Substitutions in a minibinder against NADH-quinone oxidoreductase subunit C

The starting design was a 65-residue minibinder that laid three helices against NADH-quinone oxidoreductase subunit C from the TACK group. All structures and effects were determined by computation, not by experiment.

Target: MGLLKVEEEVVETLKRTFPEYVVEAKVQREKRVTVVVKRERLVEIARFLRDNLQFDHIASVSGVDYPEKNEFMVVYHVWSIPKKVLVALKTSVPRDNPHLSSLISVWEGVNYFERETWEMFGIIFDGHPNLSRFLLPEDWDRGFPFRKDFKLRTKPE

Starting design: MRRRRRRFTAESLERMLERHKKFTDSDIVDEHFDRLFKKFETLEEYRAYMREVRKSFRKFFKNQQ

Modelled complex:
């Protein structure tokens, strides 16, 4: 009898359930899974993670600027406490049309993380109830500080 | 007995921002692992640290305006 480790079972289940939309899924290290998905099924895959695989604790949301690919990547980190596994759920969006569906309907805890990602990168989370600034000043007009082309103001001594 | 709170200087926040801008998605995954398994014993300790980082960045960006 062969038994898969829990993280390997997560990977195989995602690949089997969403074969056209899981671009990559792998065990990155013990109890750590990385999954890259097409944004068109992001919400459905997130719900599956929550409802069917017990990933119910959101830890973070982050963005990555890939100007050479004309893309942003969004990374959601989510835990399953029963499985003791962390999933990095990743998806790419075009830099010139940087939209994806908000995951607020799946994990309420993404609220401020998605706002932060929006204000720092300009990535738009469709369906989020309030994409407004909280790290940057209300009247900020200097663009998106986490983009690779952003430059901090420098002052002479 | 006095307990001092660590403060983020403008220079350290600038370094954190510039480092974060250079992250790949693999770097983000590795950073999260280090935060959870090497620096913090619990998720709540990590969340508390991140609240302080965000407070400091709020002041930093106000001064960058």
């Amino acid at each position: 009898m062969g038994l898969l480790k829990v993280e390997e079972e997560v990977v195989e289940t995602l690949k089997r359930t969403f074969p056209e939309y899981v671009v990559e899924a792998k065990v990155q290290r013990e109890k750590r899974v990385t999954v890259v998905v097409k944004r068109e099924r992001l919400v459905e895959i997130a719900r599956f993670l929550r409802d069917n695989l017990q990933f119910d604790h959101i830890a973070s949301v982050s963005g990555v600027d890939y100007p050479e690919k004309n893309e942003f990547m969004v990374v959601y980190h989510v835990w399953s406490i029963p499985k003791k596994v962390l999933v990095a759920l990743k998806t790419s969006v075009p830099r010139d049309n940087p939209h994806l569906s908000s995951l607020i309907s799946v994990w309420e805890g993404v609220n401020y993380f998605e706002r932060e990602t929006w204000e720092m990168f300009g990535i738009i989370f469709d369906g989020h109830p309030n994409l407004s600034r909280f790290l940057l000043p209300e009247d900020w007009d200097r663009g998106f500080p986490f983009r690779k082309d952003f430059k901090l103001r420098t002052k002479p001594e | 007995m006095r307990r001092r709170r660590r403060r983020f200087t403008a220079e350290s926040l600038e370094r954190m921002l510039e480092r974060h801008k250079k992250f790949t998605d693999s770097d983000i995954v590795d950073e999260h692992f280090d935060r959870l398994f090497k620096k913090f014993e619990t998720l709540e300790e990590y969340r508390a640290y991140m609240r302080e980082v965000r407070k400091s960045f709020r002041k930093f960006f106000k001064n960058q305006q």

Binder helix 1 lay along the target loop containing Phe146 and Leu152, while helix 2 crossed the target strands bearing Arg32, Val64 and His77. On helix 3, binder Arg54 formed a salt bridge with target Glu116, and binder Phe61 packed against target Met120, Leu136, Trp140 and Pro145. Each candidate carried a pair of binder substitutions and was compared with the incumbent, the best design up to that point.

The V29M and Y46A variant, modelled with the target, was seemingly a weaker binder. On helix 2, Val29 had only grazed the target, whereas methionine packed against target Ser62, Val64 and Val75. On helix 3, alanine lost the light touch of Tyr46 on target Ala59 and Ser60. The contacts did not readily explain the decline, although removing a large ring may have loosened the binder's own packing.

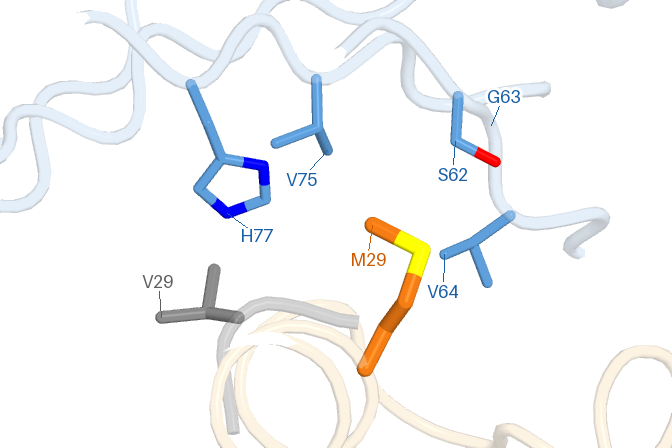
V29M near target Ser62, Val64 and Val75, with the old binder laid onto the new pose (old side chain gray, new orange, target residues blue). Throughout, dashed lines are the polar contacts of just the one model drawn; the description keeps to bonds found in a majority of the models.

For F57P with F61Y, the prediction was a large loss in affinity. Neither helix 3 position kept a steady contact: Phe57 had brushed target Leu135, and Phe61 had occupied the hydrophobic patch around target Met120 and Trp140. The pose shifted, and binder Lys21 lost its hold on the target loop. Proline disrupts helices and a hydroxyl is costly to bury, so either substitution could have been responsible.

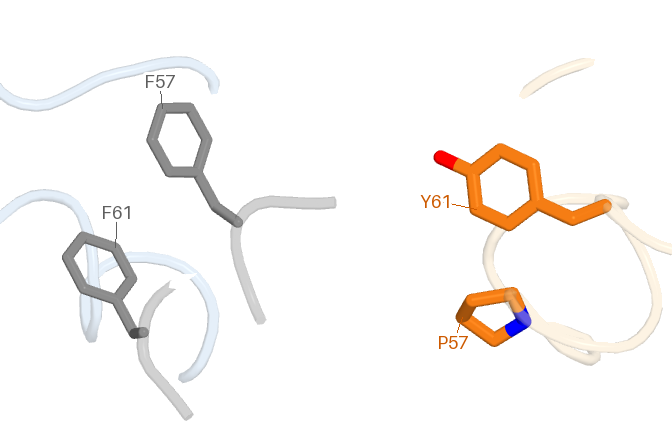
F57P and F61Y, with the old binder laid onto the new pose and no target residue close enough to draw.

Checked in silico, R58A with K62L looked like a downgrade. Alanine still touched target Leu135 but could not make the hydrogen bond from Arg58 to the backbone of target Phe134. A turn further along helix 3, leucine packed on target Pro137, which lysine had scarcely reached. That added packing may not have repaid the loss of the arginine.

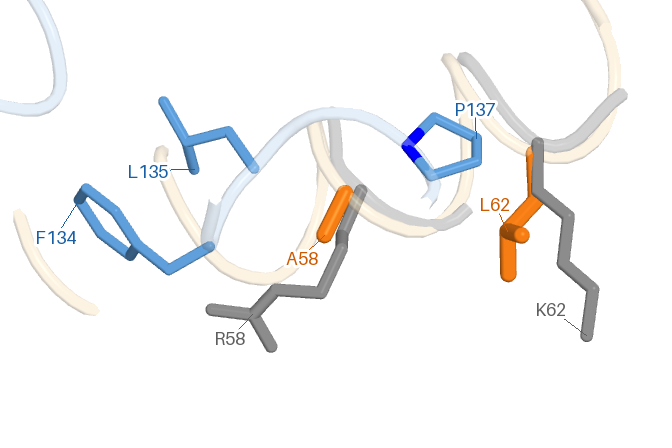
R58A and K62L beside target Phe134, Leu135 and Pro137.

Relative to the incumbent, H20L with L43N made the predicted interaction weaker. On helix 1, leucine packed on target Phe146 as histidine had. On helix 3, asparagine exchanged a faint contact with target Ala59 for a hydrogen bond to target His57. A polar group must shed water to form such a bond, which may have left no net benefit.

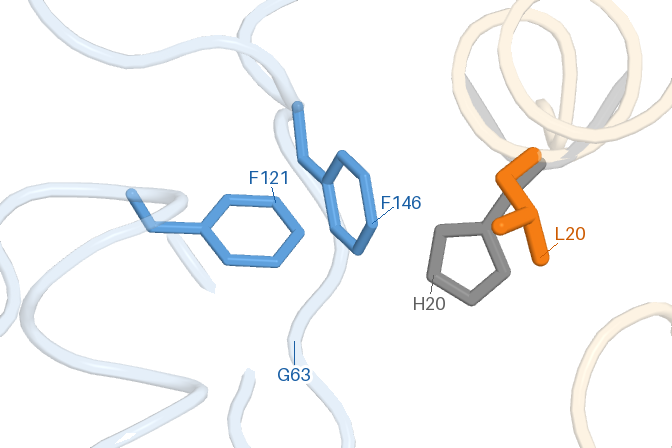
H20L among target Gly63, Phe121 and Phe146.

Carrying F33Y and F37Y, the binder was expected to attach about as firmly as before. Both helix 2 rings kept their partners, target Arg32 and Trp79 respectively, and Tyr37 also reached target Arg32. This part of the sheet apparently had room for the hydroxyls, but the incumbent was retained.

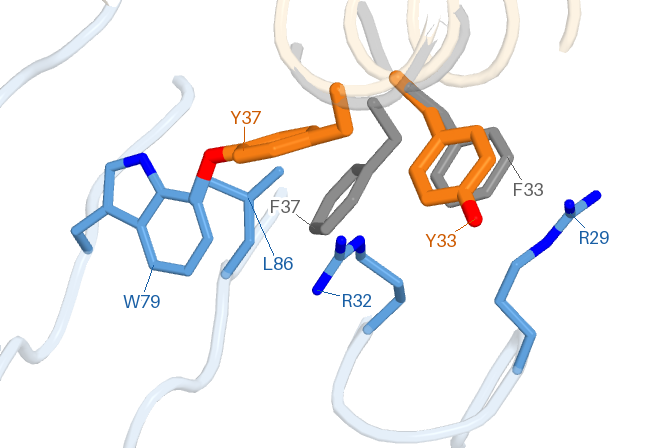
F33Y and F37Y near target Arg29, Arg32, Trp79 and Leu86.

The modelled I28V and R58H variant appeared to bind more weakly. Shortening Ile28 on helix 2 removed its packing on target Ser62 and Val64, and binder Phe37 left target Trp79. His58 preserved the contacts of arginine and added a hydrogen bond to the backbone of target Leu135. Lost sheet packing was a plausible cause, although both candidates that replaced Arg58 had now fared worse.

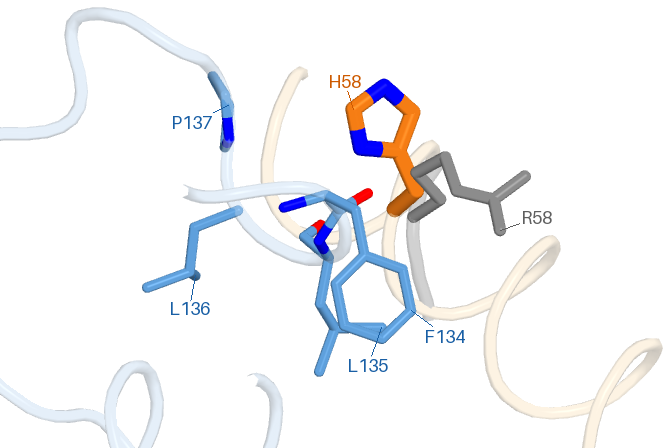
R58H alongside the target loop from Phe134 to Pro137.

F23K with R54M probably made no real difference to predicted affinity. Phe23, in the loop after helix 1, had only skimmed target Val64 and Lys148, and lysine made no steady contact. Met54 gave up the salt bridge to target Glu116 but still packed on target Leu135, suggesting that the charge at this position was dispensable.

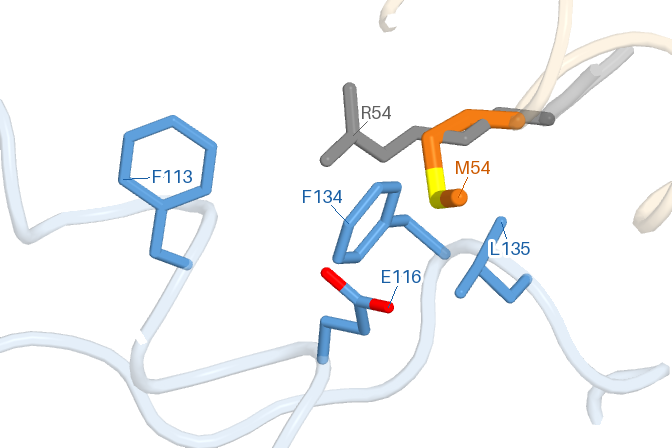
R54M facing target Phe113, Glu116, Phe134 and Leu135.

Evaluated computationally, E14R with M50R looked like an upgrade. On helix 1, Arg14 kept the packing of glutamate on target Leu152 and added a hydrogen bond to the backbone of target Arg153. On helix 3, Met50 had lacked a steady partner, whereas Arg50 packed on target Phe113 and formed a salt bridge with target Glu116. Arginine's long, partly nonpolar arm and hydrogen-bonding tip plausibly suited both sites. The pair was carried forward, with the credit undivided.

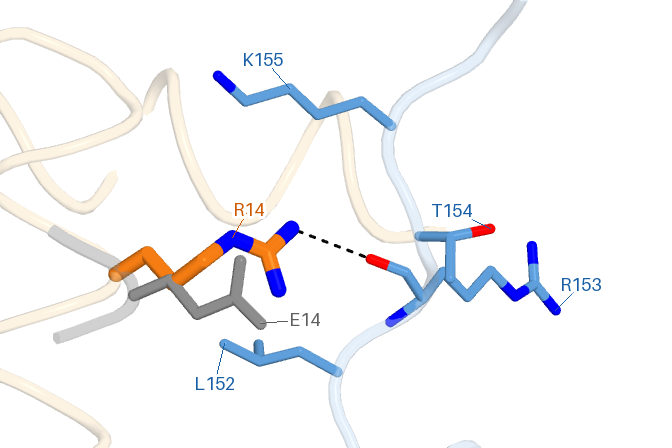
E14R beside target Leu152, Arg153 and Thr154.

Against the new incumbent, D30T with R54W strengthened the predicted interaction. On helix 2, threonine gave up the salt bridges of Asp30 to target Arg32 and Lys90, kept a hydrogen bond to target His77, and packed on that residue and target Ala88. Trp54 retained the packing of arginine on target Phe134 and Leu135, extended it to target Tyr112, Phe113 and Glu116, and replaced the Glu116 salt bridge with a hydrogen bond. A broad indole with a polar NH seemed well matched to this aromatic site and its acidic residue. This candidate became the incumbent.

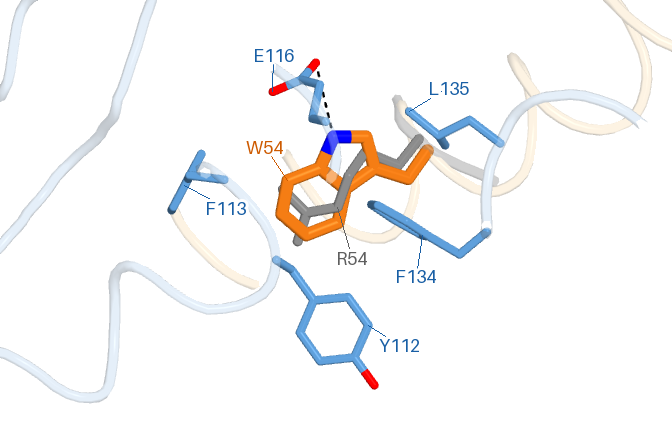
R54W among target Tyr112, Phe113, Glu116, Phe134 and Leu135.

With F23Q and L43S, the binder was expected to attach far less firmly. No reliable pose emerged, so new contacts could not be assigned. In the incumbent, the backbone of Phe23 bonded to target Lys148, and Leu43 packed on target Ala59. Since lysine had been tolerated at position 23 and asparagine at 43 had accompanied a decline, suspicion fell more on the loss of Leu43.

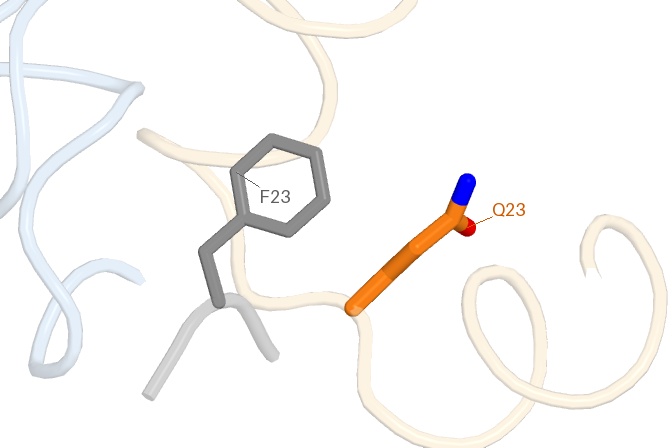
F23Q, with the variant laid onto the earlier design's pose and no target residue near enough to draw.

The K21Y and E31V variant was seemingly a much weaker binder in the model. Tyr21 still packed on target Phe146 but lost the contact of lysine with target Lys148 and its hydrogen bond to the backbone of target Phe150. Position 31, on helix 2, had no steady contact before or after. The pose shifted and neighbouring helix 1 contacts fell away, perhaps because the rigid ring fitted the loop poorly, although valine's low helix propensity could have contributed.

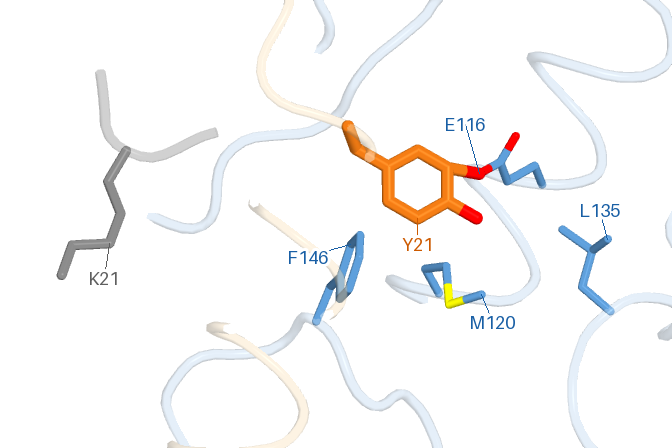
K21Y with target Glu116, Met120, Leu135 and Phe146, the old binder laid onto the new pose.

The prediction for L17V with D25S was a probable gain in affinity. Val17 packed on target Pro145, Phe146 and Leu152, just as leucine had. Loop residue Asp25 by now only grazed target Tyr66, and serine was similarly peripheral. Elsewhere, binder Glu18 reached target Leu152, binder Thr30 bonded to target Lys90, and binder Phe33 moved toward target Ser62. The substituted residues' own contacts did not explain the gain, which may have come from subtle reseating. Both substitutions were carried forward.

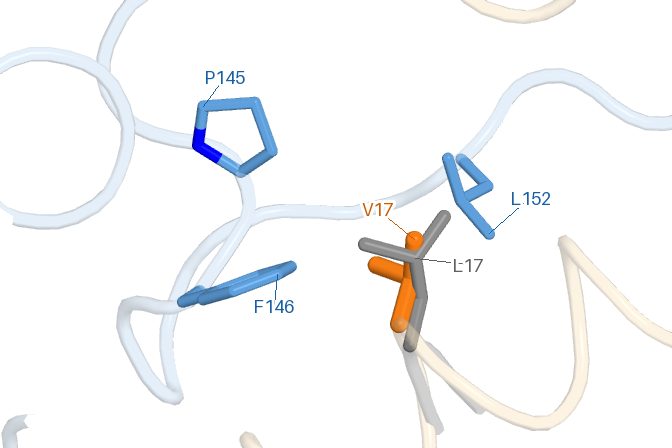
L17V against target Pro145, Phe146 and Leu152.

In silico, L43F with Q65K looked neutral. Phe43 kept the packing of leucine on target His57 and Ala59 and added target Ile58, consistent with a site that accepted larger hydrophobic groups. At the binder's C-terminus, Lys65 stayed on target Pro137 and gained a backbone hydrogen bond to target Arg153, but lost glutamine's packing on target Trp140 and hydrogen bond to target Asp139.

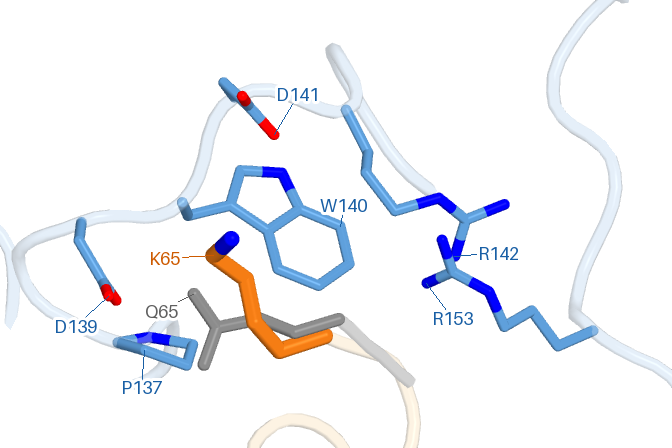
Q65K near target Pro137, Asp139, Trp140 and Arg153.

Relative to the incumbent, K21Q with Q65K left the predicted interaction neither stronger nor weaker. Gln21 kept the packing on target Phe146 and the bond to the Phe150 backbone, adding bonds to the backbones of target Pro145 and Arg147. A flexible hydrogen-bond donor thus appeared sufficient, even without a charge. Lys65 formed a salt bridge with target Asp139, to no evident advantage.

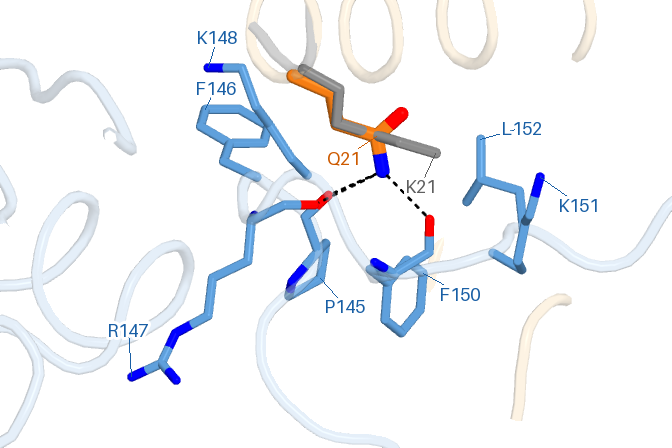
K21Q beside target Pro145, Phe146, Arg147, Lys148 and Phe150.

Carrying H20Q and Q65K, the binder was expected to hold with about equal firmness. Gln20 packed on target Phe146 in place of histidine, and Lys65 again paired with target Asp139. Lysine at 65 had now accompanied several neutral outcomes, possibly because a charge pair at a chain end competes with water.

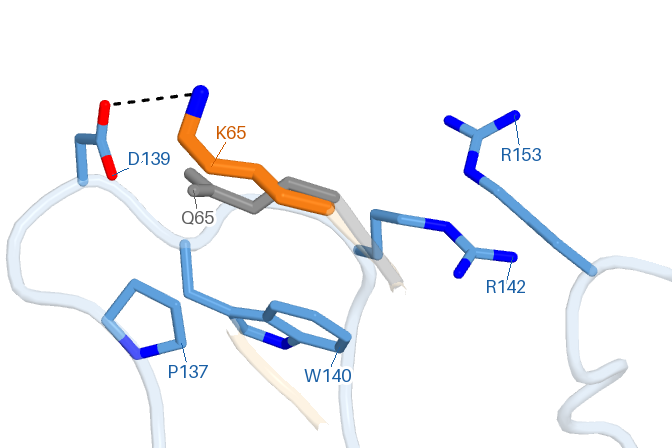
Q65K near target Pro137, Asp139, Trp140 and Arg142.

Modelled in the complex, the L43F and R47Y variant seemed no different as a binder. Phe43 added target Trp79 to the contacts of leucine. A turn along helix 3, Tyr47 preserved the hydrogen bond from arginine to the backbone of target Ile58 and also packed on target Phe113. Binder Asp27 and Thr30 meanwhile lost polar contacts, which may have offset the added packing.

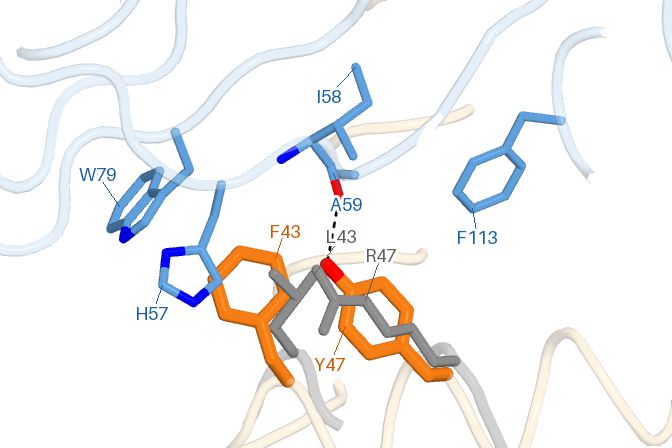
L43F and R47Y among target His57, Ile58, Ala59, Trp79 and Phe113.

F23Y with E31L probably left the computed affinity unchanged. Tyr23 kept the hydrogen bond to target Lys148, as expected for a bond made through the binder's backbone. Leu31 lost the salt bridge that glutamate made with target Arg29 in this incumbent, suggesting that the pairing contributed little.

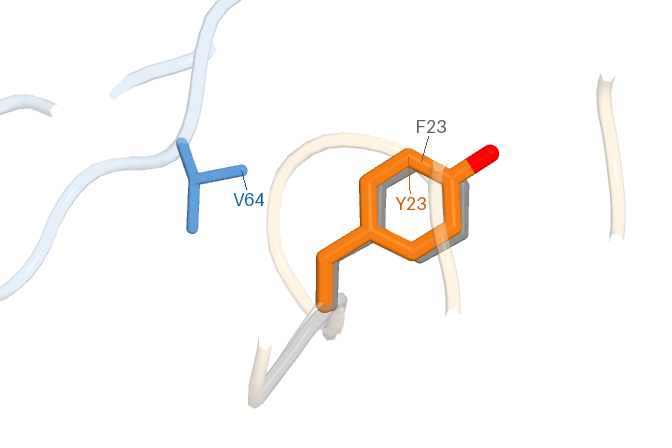
F23Y near target Val64.

Assessed computationally, K21Q with T30D amounted to a draw. Gln21 again bonded along the target loop backbone. Restoring Asp30 traded threonine's packing on target His77 and Ala88 for salt bridges to target Arg32 and Lys90. This suggested that the earlier gain from D30T with R54W owed more to the tryptophan, although no candidate tested it alone.

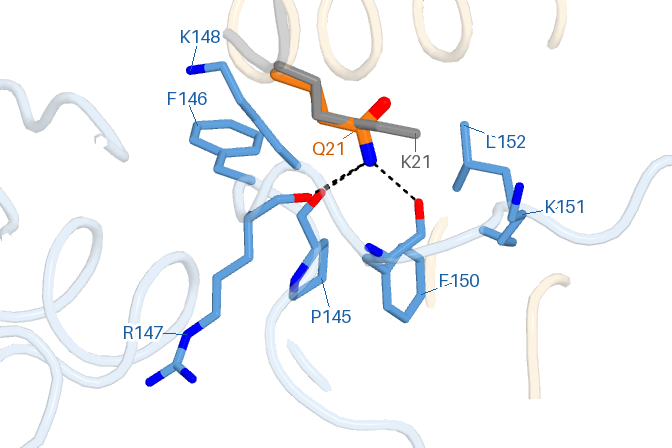
K21Q along the target loop containing Pro145, Phe146, Arg147 and Phe150.

Compared with the incumbent, H20Q with R50Y neither strengthened nor weakened the predicted interaction. Gln20 kept its contact with target Phe146, reached target Phe121 and bonded to the backbone of target Gly63. Tyr50 still packed on target Phe113 but lacked the salt bridge to target Glu116. Either the packing mattered more than the charge, or the glutamine compensated.

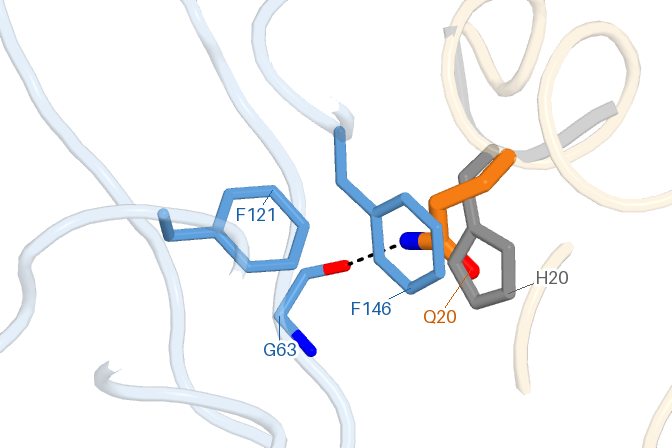
H20Q among target Gly63, Phe121 and Phe146.

The best design overall therefore carried E14R, L17V, D25S, D30T, M50R and R54W. It was predicted to bind far better than the starting design, with a confidently modelled interface.

Final design: MRRRRRRFTAESLRRMVERHKKFTSSDIVTEHFDRLFKKFETLEEYRAYRREVWKSFRKFFKNQQ

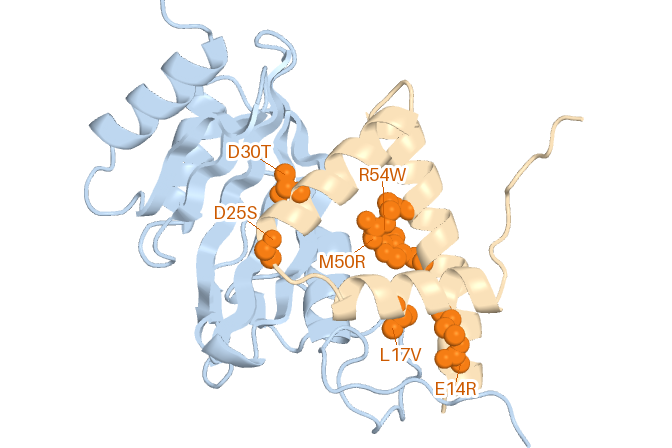
The final complex, with the target pale blue, the binder pale orange and the side chains that differ from the start as orange spheres.

The predictions favored a binder that covered the target's hydrophobic surfaces while supplying hydrogen bonds to nearby backbone. On binder helix 3, they favored tryptophan at 54 against target Tyr112, Phe113 and Leu135, arginine or tyrosine at 50 against target Phe113, and retention of Arg58 and Phe61. Binder position 43 appeared to need leucine or phenylalanine over target His57 and Ala59, and position 47 a long hydrogen-bond donor. On binder helix 1, the preferred arrangement had Arg14 and a compact Val17 beside target Leu152, with lysine or glutamine at 21 reaching the target loop backbone. Binder helix 2 accepted threonine or aspartate at 30, and either phenylalanine or tyrosine at 33 and 37.

The predictions argued against small polar residues at binder position 43, tyrosine at 21 or 61, proline within helix 3, and shortening Ile28 or Tyr46, although each of these was tested only alongside another substitution. Salt bridges at binder positions 30, 31 and 65 brought no clear predicted benefit.